# Reading an antibody interface, one edit at a time

The target is a carboxypeptidase regulatory-like domain-containing protein from Armatimonadota, a small protein whose binding site here combines strands with a flexible-looking run of loop. The binder is an antibody Fv, with one heavy and one light variable domain. Nothing here was tested for binding: the structures and the effects of every edit alike come from a structure prediction model.

Target sequence: MKYVTVRVIDSNGRPQSDVRVSLLVYQTLASGMKTPQYTSSNGEANFDLDIDQFAEISVYVKGEERISRGSVKAEYRIIV

Starting design, heavy then light: VH: QVQLLESGAELARPGASVKLSCKASGYTFTKSFMQWVRQRPGQGLEWIGAIDPKNGNTRYSQKFKGKATLTADTSSSTASMQLSSLASEDSAVYYCAREVDGNFYWGQGTSVTVSS VL: DIQMTQSPSSLSASLGGKVTITCKANQDIHKVVAWYQHKPGKGPRLLIYYASSLQSGISSRFSGSGSGRDYSFSISNLEPEDAATYYCLQNFSEPVTFGGGTKLEIK

Predicted starting complex, target first:
């Protein structure tokens, strides 16, 4: 189990609420999208990932790729 | 065993409102969005909207804003959709669907017939 | 909004044969497409998700492929119970949208 937080802020550091965030997960046998989450009032979207140690993800905010496929990190900061 | 049990068929007059229910069992109700979709006779599928039972937040298709109202009751694990100002074009089968990782797992559907 | 153009709208095929159904999106949906079987009186049933992944409990006679905007779904070794309407669904971007459906008849 791996926990991932995506924080969405504007260029002034203000959290952005109600923003759709999607993770695409890349694994040998179980690639796919995790259920999209919408950011809370503090600009956070949280994901519980049941993934192996070699899994990679990409992060989409408002349908646009913001983090290209790579190793899974606990936290991402996305400026919109 | 995961089940979505939708309420029974509805017959309504134009201008009335109906409330459809979808009782979930076999999973943690608050961990999945509940989706709503309709199919008019002889037509394809149309997305109506979704509710996050954890916090009550809703998303609606533009076509259904003002027509559909989605709610969820966590104490009974029941999602509901109210359809207002019914017209003949609202006659359809209405589905609830549990969403897991972007994929839909559907109930059996509820028929709504609007006739004068 | 993402439009899903599904073809053909209907087709007939013989037992033991193979059919292929396509969906084309008007923009990249990054394989976030699923294929559902719908029979009258029942809710749709998930067959294929993420373009090519077979849902648990579904026969390997069903398959899917594609990337970008172009996706295909196939049924091999057709059986009588395959008569149904098939839909693609994209959930990459809101609103959720469906292909127009393909009615498959087995002759």
């Amino acid at each position: 189990m791996k926990y991932v937080t995506v924080r969405v802020i504007d260029s002034n550091g203000r959290p952005q609420s109600d923003v759709r965030v999607s993770l695409l997960v890349y694994q040998t046998l179980a690639s796919g999208m995790k259920t999209p989450q919408y950011t809370s009032s503090n600009g956070e979207a949280n994901f519980d990932l049941d993934i192996d140690q070699f899994a990679e993800i990409s992060v989409y905010v408002k349908g646009e790729e913001r983090i290209s496929r790579g190793s899974v990190k606990a936290e991402y900061r996305i400026i919109v | 065993q995961v089940q979505l049990l939708e309420s029974g068929a509805e017959l309504a007059r134009p201008g009335a409102s109906v409330k459809l229910s979808c009782k979930a069992s076999g999973y943690t109700f608050t961990k999945s969005f509940m989706q709503w979709v309709r199919q008019r006779p002889g037509q394809g599928l149309e997305w109506i909207g979704a509710i996050d039972p954890k916090n009550g937040n809703t998303r609606y298709s533009q076509k259904f804003k003002g027509k559909a109202t989605l709610t969820a009751d966590t104490s009974s694990s029941t999602a509901s959709m109210q359809l207002s100002s019914l017209a003949s074009e609202d006659s359809a089968v209405y589905y609830c669907a549990r969403e897991v990782d972007g994929n839909f797992y559907w109930g059996q559907g509820t028929s709504v017939t609007v006739s004068s | 909004d993402i439009q899903m153009t599904q073809s053909p709208s209907s087709l007939s095929a013989s037992l033991g044969g193979k059919v292929t159904i396509t969906c084309k999106a008007n923009q990249d949906i990054h394989k976030v497409v699923a294929w559902y079987q719908h029979k009258p009186g029942k809710g749709p049933r998930l067959l294929i998700y993420y373009a090519s992944s077979l849902q648990s409990g579904i026969s390997s006679r069903f398959s899917g492929s594609g990337s970008g905007r172009d996706y295909s779904f196939s049924i091999s070794n057709l059986e009588p119970e395959d008569a149904a309407t098939y839909y693609c669904l994209q959930n990459f971007s809101e609103p959720v949208t469906f292909g127009g459906g393909t009615k498959l008849e087995i002759k």

Residues are numbered sequentially along each chain shown.

In the starting model, the heavy chain covers one side of the site. Heavy Phe33 packs against target Thr35 and Tyr38, heavy Arg59 forms a salt bridge with target Asp18, and heavy Asp101 pairs with target Lys34 while also hydrogen-bonding to Thr35. The light chain takes the other side. Light His30 and Phe92 meet target Tyr60, light Tyr50 lies on target Ser31 and Gly32, light Val32 touches target Met33, light Asn91 holds target Arg20, and light Glu94 hydrogen-bonds to target Tyr38.

Each candidate below edits the template, meaning the best design so far.

## Light CDR3 and the loops around it

The first candidate is light Ser93Met, in CDR3. With this edit in place, the model suggests the binder plausibly binds the target better. Ser93 makes only slight contact with target Arg20, while Met93 packs against target Gly63. A likely reason is size: the longer, nonpolar side chain offers more surface to the loop. Met93 joins the template.

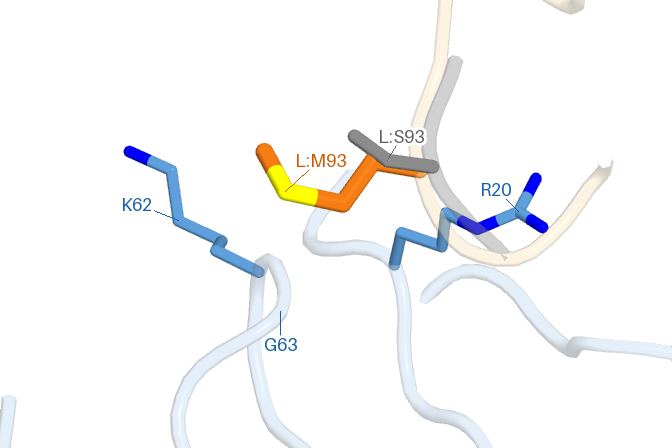
Light Ser93Met beside target Arg20, Lys62 and Gly63, with the old side chain in gray, the new one in orange and the target in blue. In every panel, a dashed line is a polar contact in that particular model; the discussion ignores those that don't recur across predictions.

Next comes a pair, heavy Phe33Tyr + light Tyr50Asn, in heavy CDR1 and light CDR2. With both, the binder is expected to bind far less tightly. In the template, heavy Phe33 packs on target Thr35 and Tyr38, and light Tyr50 on target Ser31 and Gly32. The model cannot place the new side chains with confidence. Asparagine gives up an aromatic ring, but two edits moved together, so neither can be blamed yet. The template stays as it was.

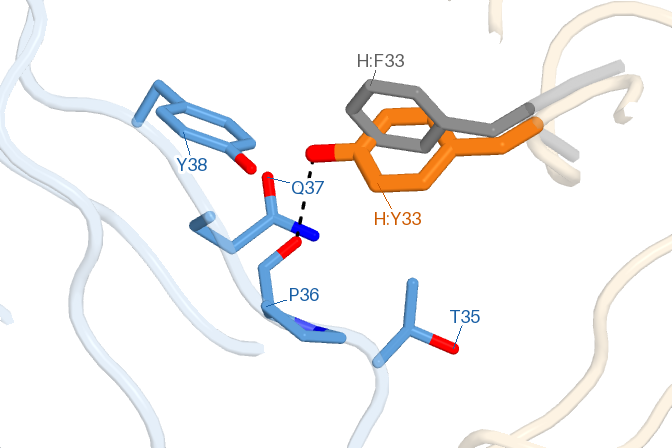
Heavy Phe33Tyr near target Thr35, Pro36, Gln37 and Tyr38.

The light Asn91Thr variant, back in CDR3, is a drop: it is predicted to bind the target far worse. Asn91 grips target Arg20 twice, through its backbone and through its side chain. With threonine, no reliable arrangement emerges. Threonine is shorter and lacks the amide group, so it may be a poor substitute in that side-chain hydrogen bond. Asn91 remains.

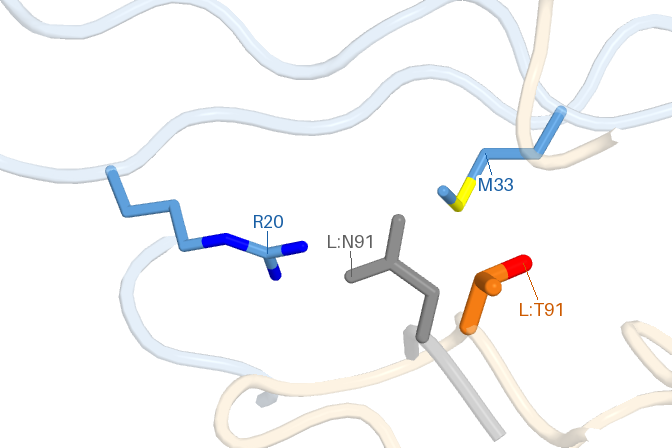
Light Asn91Thr with target Arg20 and Met33.

For light Met93Trp, predicted affinity shows a large loss. The methionine packs on target Gly63; the tryptophan has no trustworthy position in the model. Tryptophan is much bulkier, and perhaps there is too little room for it beside this loop. The template keeps Met93.

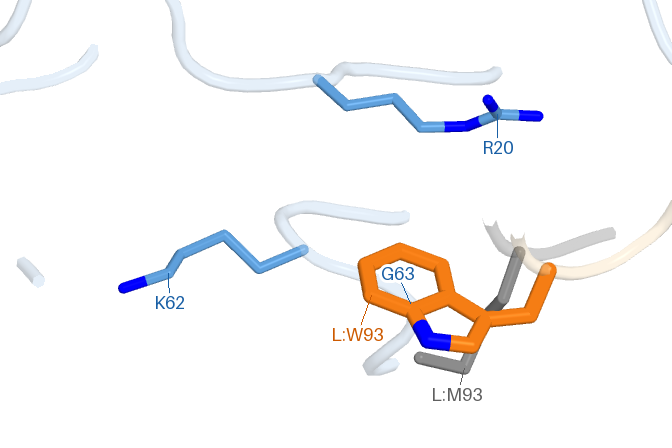
Light Met93Trp beside target Arg20, Lys62 and Gly63.

## Light CDR1 and CDR3 against the strands

For light His30Ile, in CDR1, the predicted change in binding is a decrease, plain rather than large. His30 packs on target Leu24 and Tyr60 and hydrogen-bonds to Tyr60. Ile30 still packs on Tyr60 but loses the hydrogen bond and the contact with Leu24, although light Tyr50 now reaches Leu24. Isoleucine's side chain is purely hydrocarbon and cannot hydrogen-bond, which may account for the loss. His30 stays.

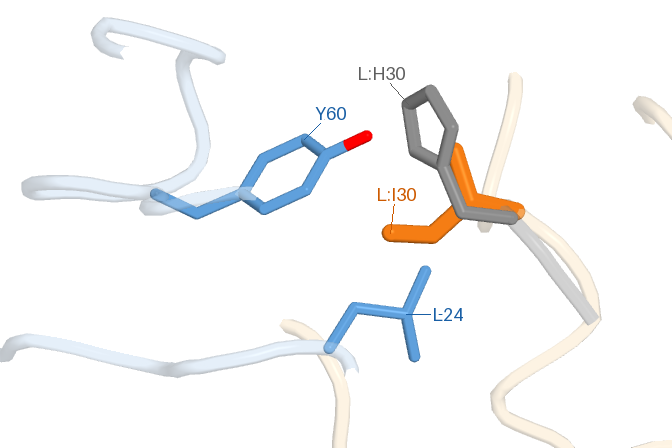
Light His30Ile near target Leu24 and Tyr60.

Light Asn91Asp returns to the residue that holds target Arg20. With aspartate in place, the model suggests the binder plausibly binds the target much worse. On paper the contacts look richer: Asp91 keeps the backbone hydrogen bond, adds a salt bridge with Arg20 and packs on target Met33, which heavy Asp101 also touches. These contacts do not explain the result. The template keeps asparagine.

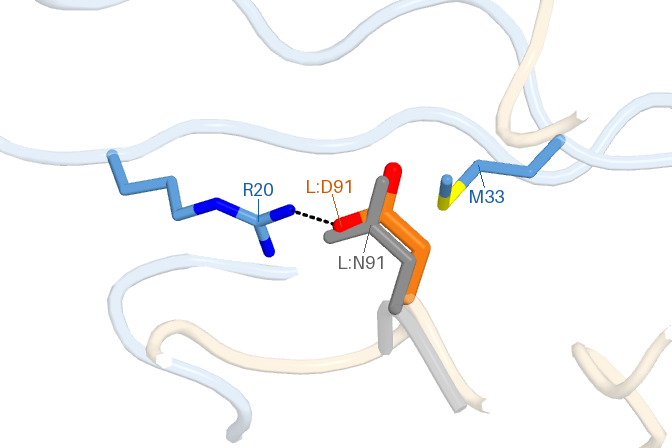
Light Asn91Asp with target Arg20 and Met33.

## Heavy CDR1 and CDR2 across the loop

The next candidate is heavy Phe33Arg + light Gln55His, in heavy CDR1 and light CDR2. With both, the binder is expected to bind more tightly. Phe33 packs on target Thr35 and Tyr38. Arg33 keeps Tyr38, leaves Thr35, and gains a side-chain hydrogen bond to the backbone of target Pro36. Light residue 55 has no steady target contact before or after, and light His30 loses its touch on target Leu24. The new polar contact may help, but the pair was never split, so the credit stays shared. Both edits enter the template.

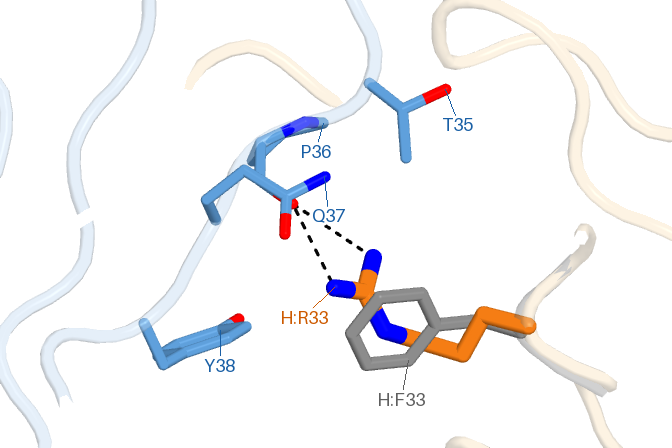
Heavy Phe33Arg near target Thr35, Pro36, Gln37 and Tyr38.

The heavy Arg59Phe + light Met93Gln variant, in heavy CDR2 and light CDR3, is a drop, predicted to bind the target far worse. Arg59 forms the salt bridge with target Asp18 and packs on target Tyr38; Met93 packs on target Gly63. Neither replacement settles into a dependable position. Phenylalanine carries no charge to pair with Asp18, a plausible cost, though the glutamine may contribute too. Arg59 and Met93 stay.

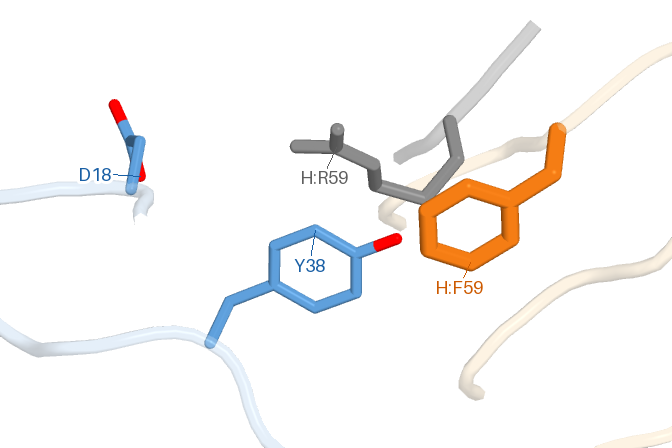
Heavy Arg59Phe with target Asp18 and Tyr38.

## Heavy CDR3 and the light-chain aromatics

Three edits arrive at once: heavy Arg33Gln + heavy Asp101Tyr + light Phe92Met. Predicted affinity shows a large loss. The template has Arg33 on target Pro36 and Tyr38, Asp101 in a salt bridge with target Lys34 and bonded to Thr35 through its backbone, and Phe92 packed on target Tyr60 and Gly63. The model is unsure of all three replacements. Tyrosine cannot supply aspartate's negative charge to Lys34, which may matter, but the edits cannot be separated. None is kept.

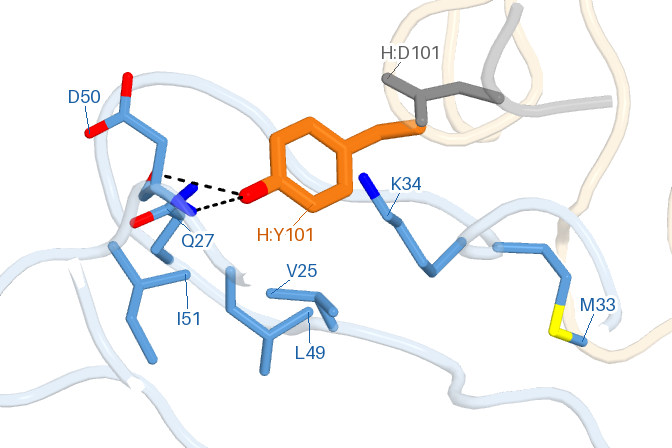
Heavy Asp101Tyr in a view that includes target Met33, Lys34 and Asp50.

Light Tyr50Gly tests the CDR2 tyrosine by itself. The predicted change in binding is a large decrease. Tyr50 packs on target Ser31 and Gly32, whereas glycine has no side chain to do so, and its placement is uncertain. Losing that ring is the likely cause. This also casts light on the earlier pair with Tyr50Asn: the change at light 50 could have been enough to sink it. Tyr50 stays.

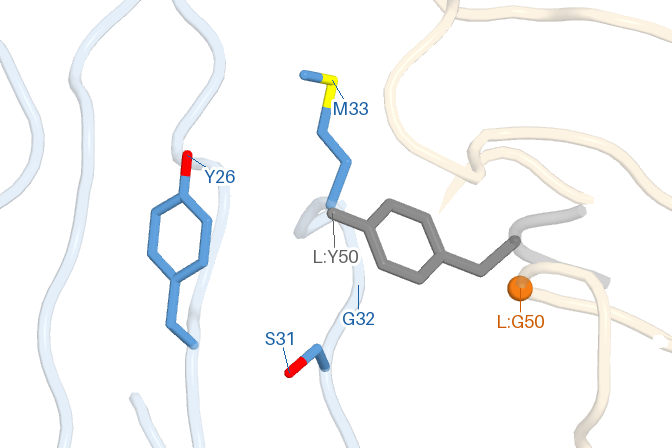
Light Tyr50Gly near target Tyr26, Ser31, Gly32 and Met33.

With light Phe92His, in CDR3, the model suggests the binder plausibly binds the target much worse. His92 still packs on target Tyr60 and Gly63 and even adds a hydrogen bond to the Gly63 backbone. Elsewhere, heavy Glu99 gains target Thr35 and light Tyr50 gains target Leu24, while heavy Asp101 stops packing on target Lys34. That one lost contact seems too little to explain so large a fall. The template keeps Phe92.

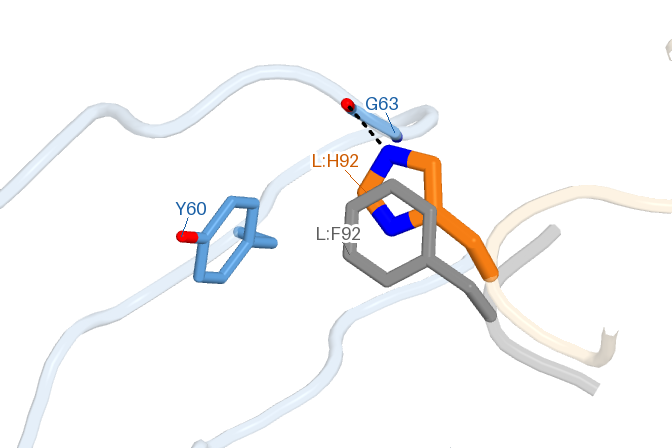
Light Phe92His with target Tyr60 and Gly63.

With heavy Val100Pro + light Phe92Tyr, which pairs the two CDR3 loops, the binder is expected to bind far less tightly. Val100 makes only marginal contact with target Thr35, while Phe92 packs on target Tyr60 and Gly63. Both new residues lack a confident placement. Proline restricts the backbone and could disturb the loop that carries Asp101, but tyrosine at light 92 may be at fault instead. The template is unchanged.

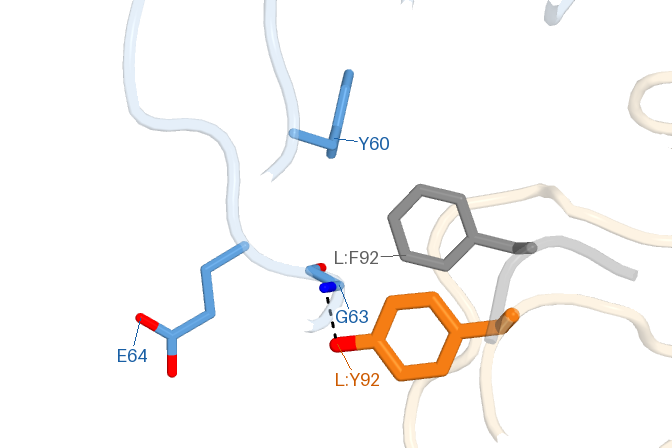
Light Phe92Tyr near target Tyr60, Gly63 and Glu64.

## Heavy CDR1 again, then the light chain at Tyr60

The heavy Thr28Ile + heavy Arg33Tyr + heavy Met34Ile variant, all in or beside CDR1, is a keeper, predicted to bind the target better. Arg33 hydrogen-bonds to the target Pro36 backbone and packs on Tyr38. Tyr33 does both and also packs on target Thr35 and Pro36. Residues 28 and 34 have no steady target contact in either version, and light Asn91 newly packs on target Met33. Tyrosine combines an aromatic ring with a polar hydroxyl, which may suit this mixed surface, though the three edits share the credit. All three enter the template.

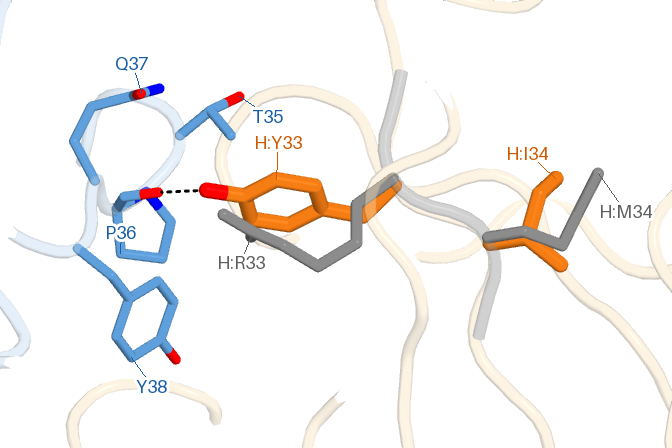
Heavy Arg33Tyr and Met34Ile near target Thr35, Pro36, Gln37 and Tyr38.

For light Phe92Leu, predicted affinity shows a gain. Leu92 keeps its packing on target Tyr60 but gives up Gly63 and the backbone hydrogen bond to target Arg20. In return, light Glu94 forms a salt bridge with Arg20, and light Val32 packs on target Leu24. The new pairing of opposite charges may more than repay what is lost. Leu92 is carried forward.

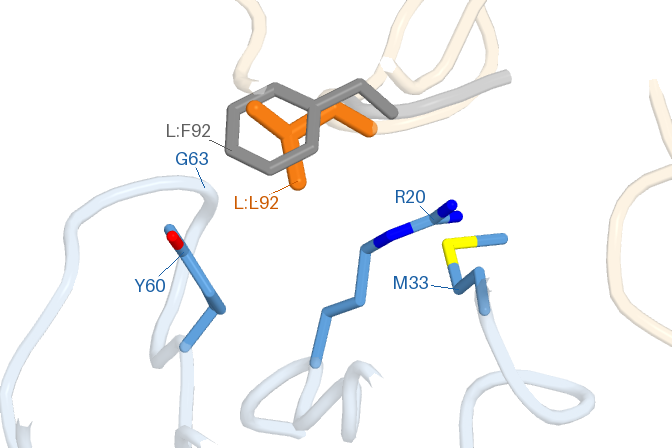
Light Phe92Leu with target Arg20, Met33, Tyr60 and Gly63.

For light His30Tyr, the predicted change in binding is a decrease, again plain rather than large. His30 packs on and hydrogen-bonds to target Tyr60. Tyr30 packs on Tyr60 and target Glu65, without the hydrogen bond, while light Leu92 gains target Gly63. As with isoleucine, the missing hydrogen bond is a reasonable suspect. His30 stays.

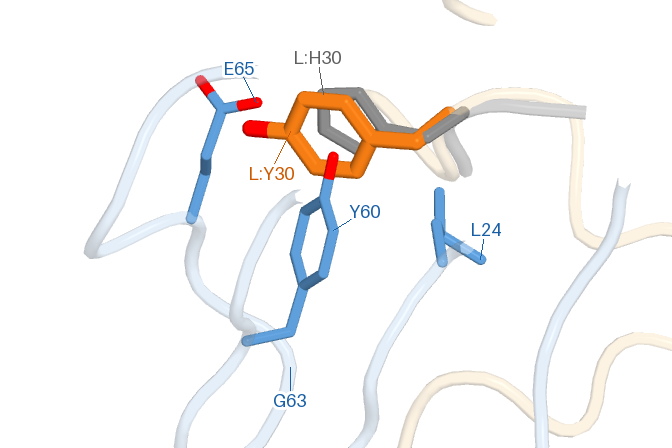
Light His30Tyr near target Leu24, Tyr60, Gly63 and Glu65.

## The best design, and what this target wants

The overall best is the template reached with light Phe92Leu. It carries heavy Thr28Ile, Phe33Tyr and Met34Ile with light Gln55His, Phe92Leu and Ser93Met, and is predicted to bind far better than the starting design.

Final design, heavy then light: VH: QVQLLESGAELARPGASVKLSCKASGYIFTKSYIQWVRQRPGQGLEWIGAIDPKNGNTRYSQKFKGKATLTADTSSSTASMQLSSLASEDSAVYYCAREVDGNFYWGQGTSVTVSS VL: DIQMTQSPSSLSASLGGKVTITCKANQDIHKVVAWYQHKPGKGPRLLIYYASSLHSGISSRFSGSGSGRDYSFSISNLEPEDAATYYCLQNLMEPVTFGGGTKLEIK

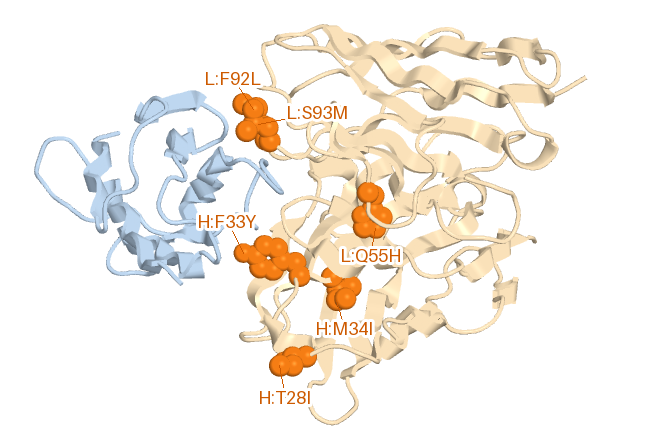
The whole final complex, with the target in pale blue, the binder in pale orange and the side chains that differ from the start as orange spheres.

The predictions favor a binder that matches charge at the edges of this site and packs snugly between them. On the heavy chain, position 33 favors a side chain that packs on target Tyr38 and hydrogen-bonds to the Pro36 backbone; tyrosine and arginine both appear in improved designs, though always alongside other edits. Arg59 facing target Asp18 and Asp101 facing Lys34 look worth keeping, but their replacements were only tried in combination.

On the light chain, the evidence is firmer where edits stood alone. Position 50 wants its tyrosine over target Ser31 and Gly32, and glycine there is costly. Position 91 wants asparagine at target Arg20; neither threonine nor the charged aspartate will do. Position 30 favors histidine, which can both pack on and hydrogen-bond to target Tyr60. Position 93 favors methionine over small serine or bulky tryptophan. Position 92 favors leucine over phenylalanine, while histidine fares badly despite good-looking contacts.

That is the broader caution: a longer list of contacts does not guarantee a better prediction. Adding bulk beside target Gly63, or removing the side chains that hold Arg20 and the Ser31–Gly32 loop, is best avoided.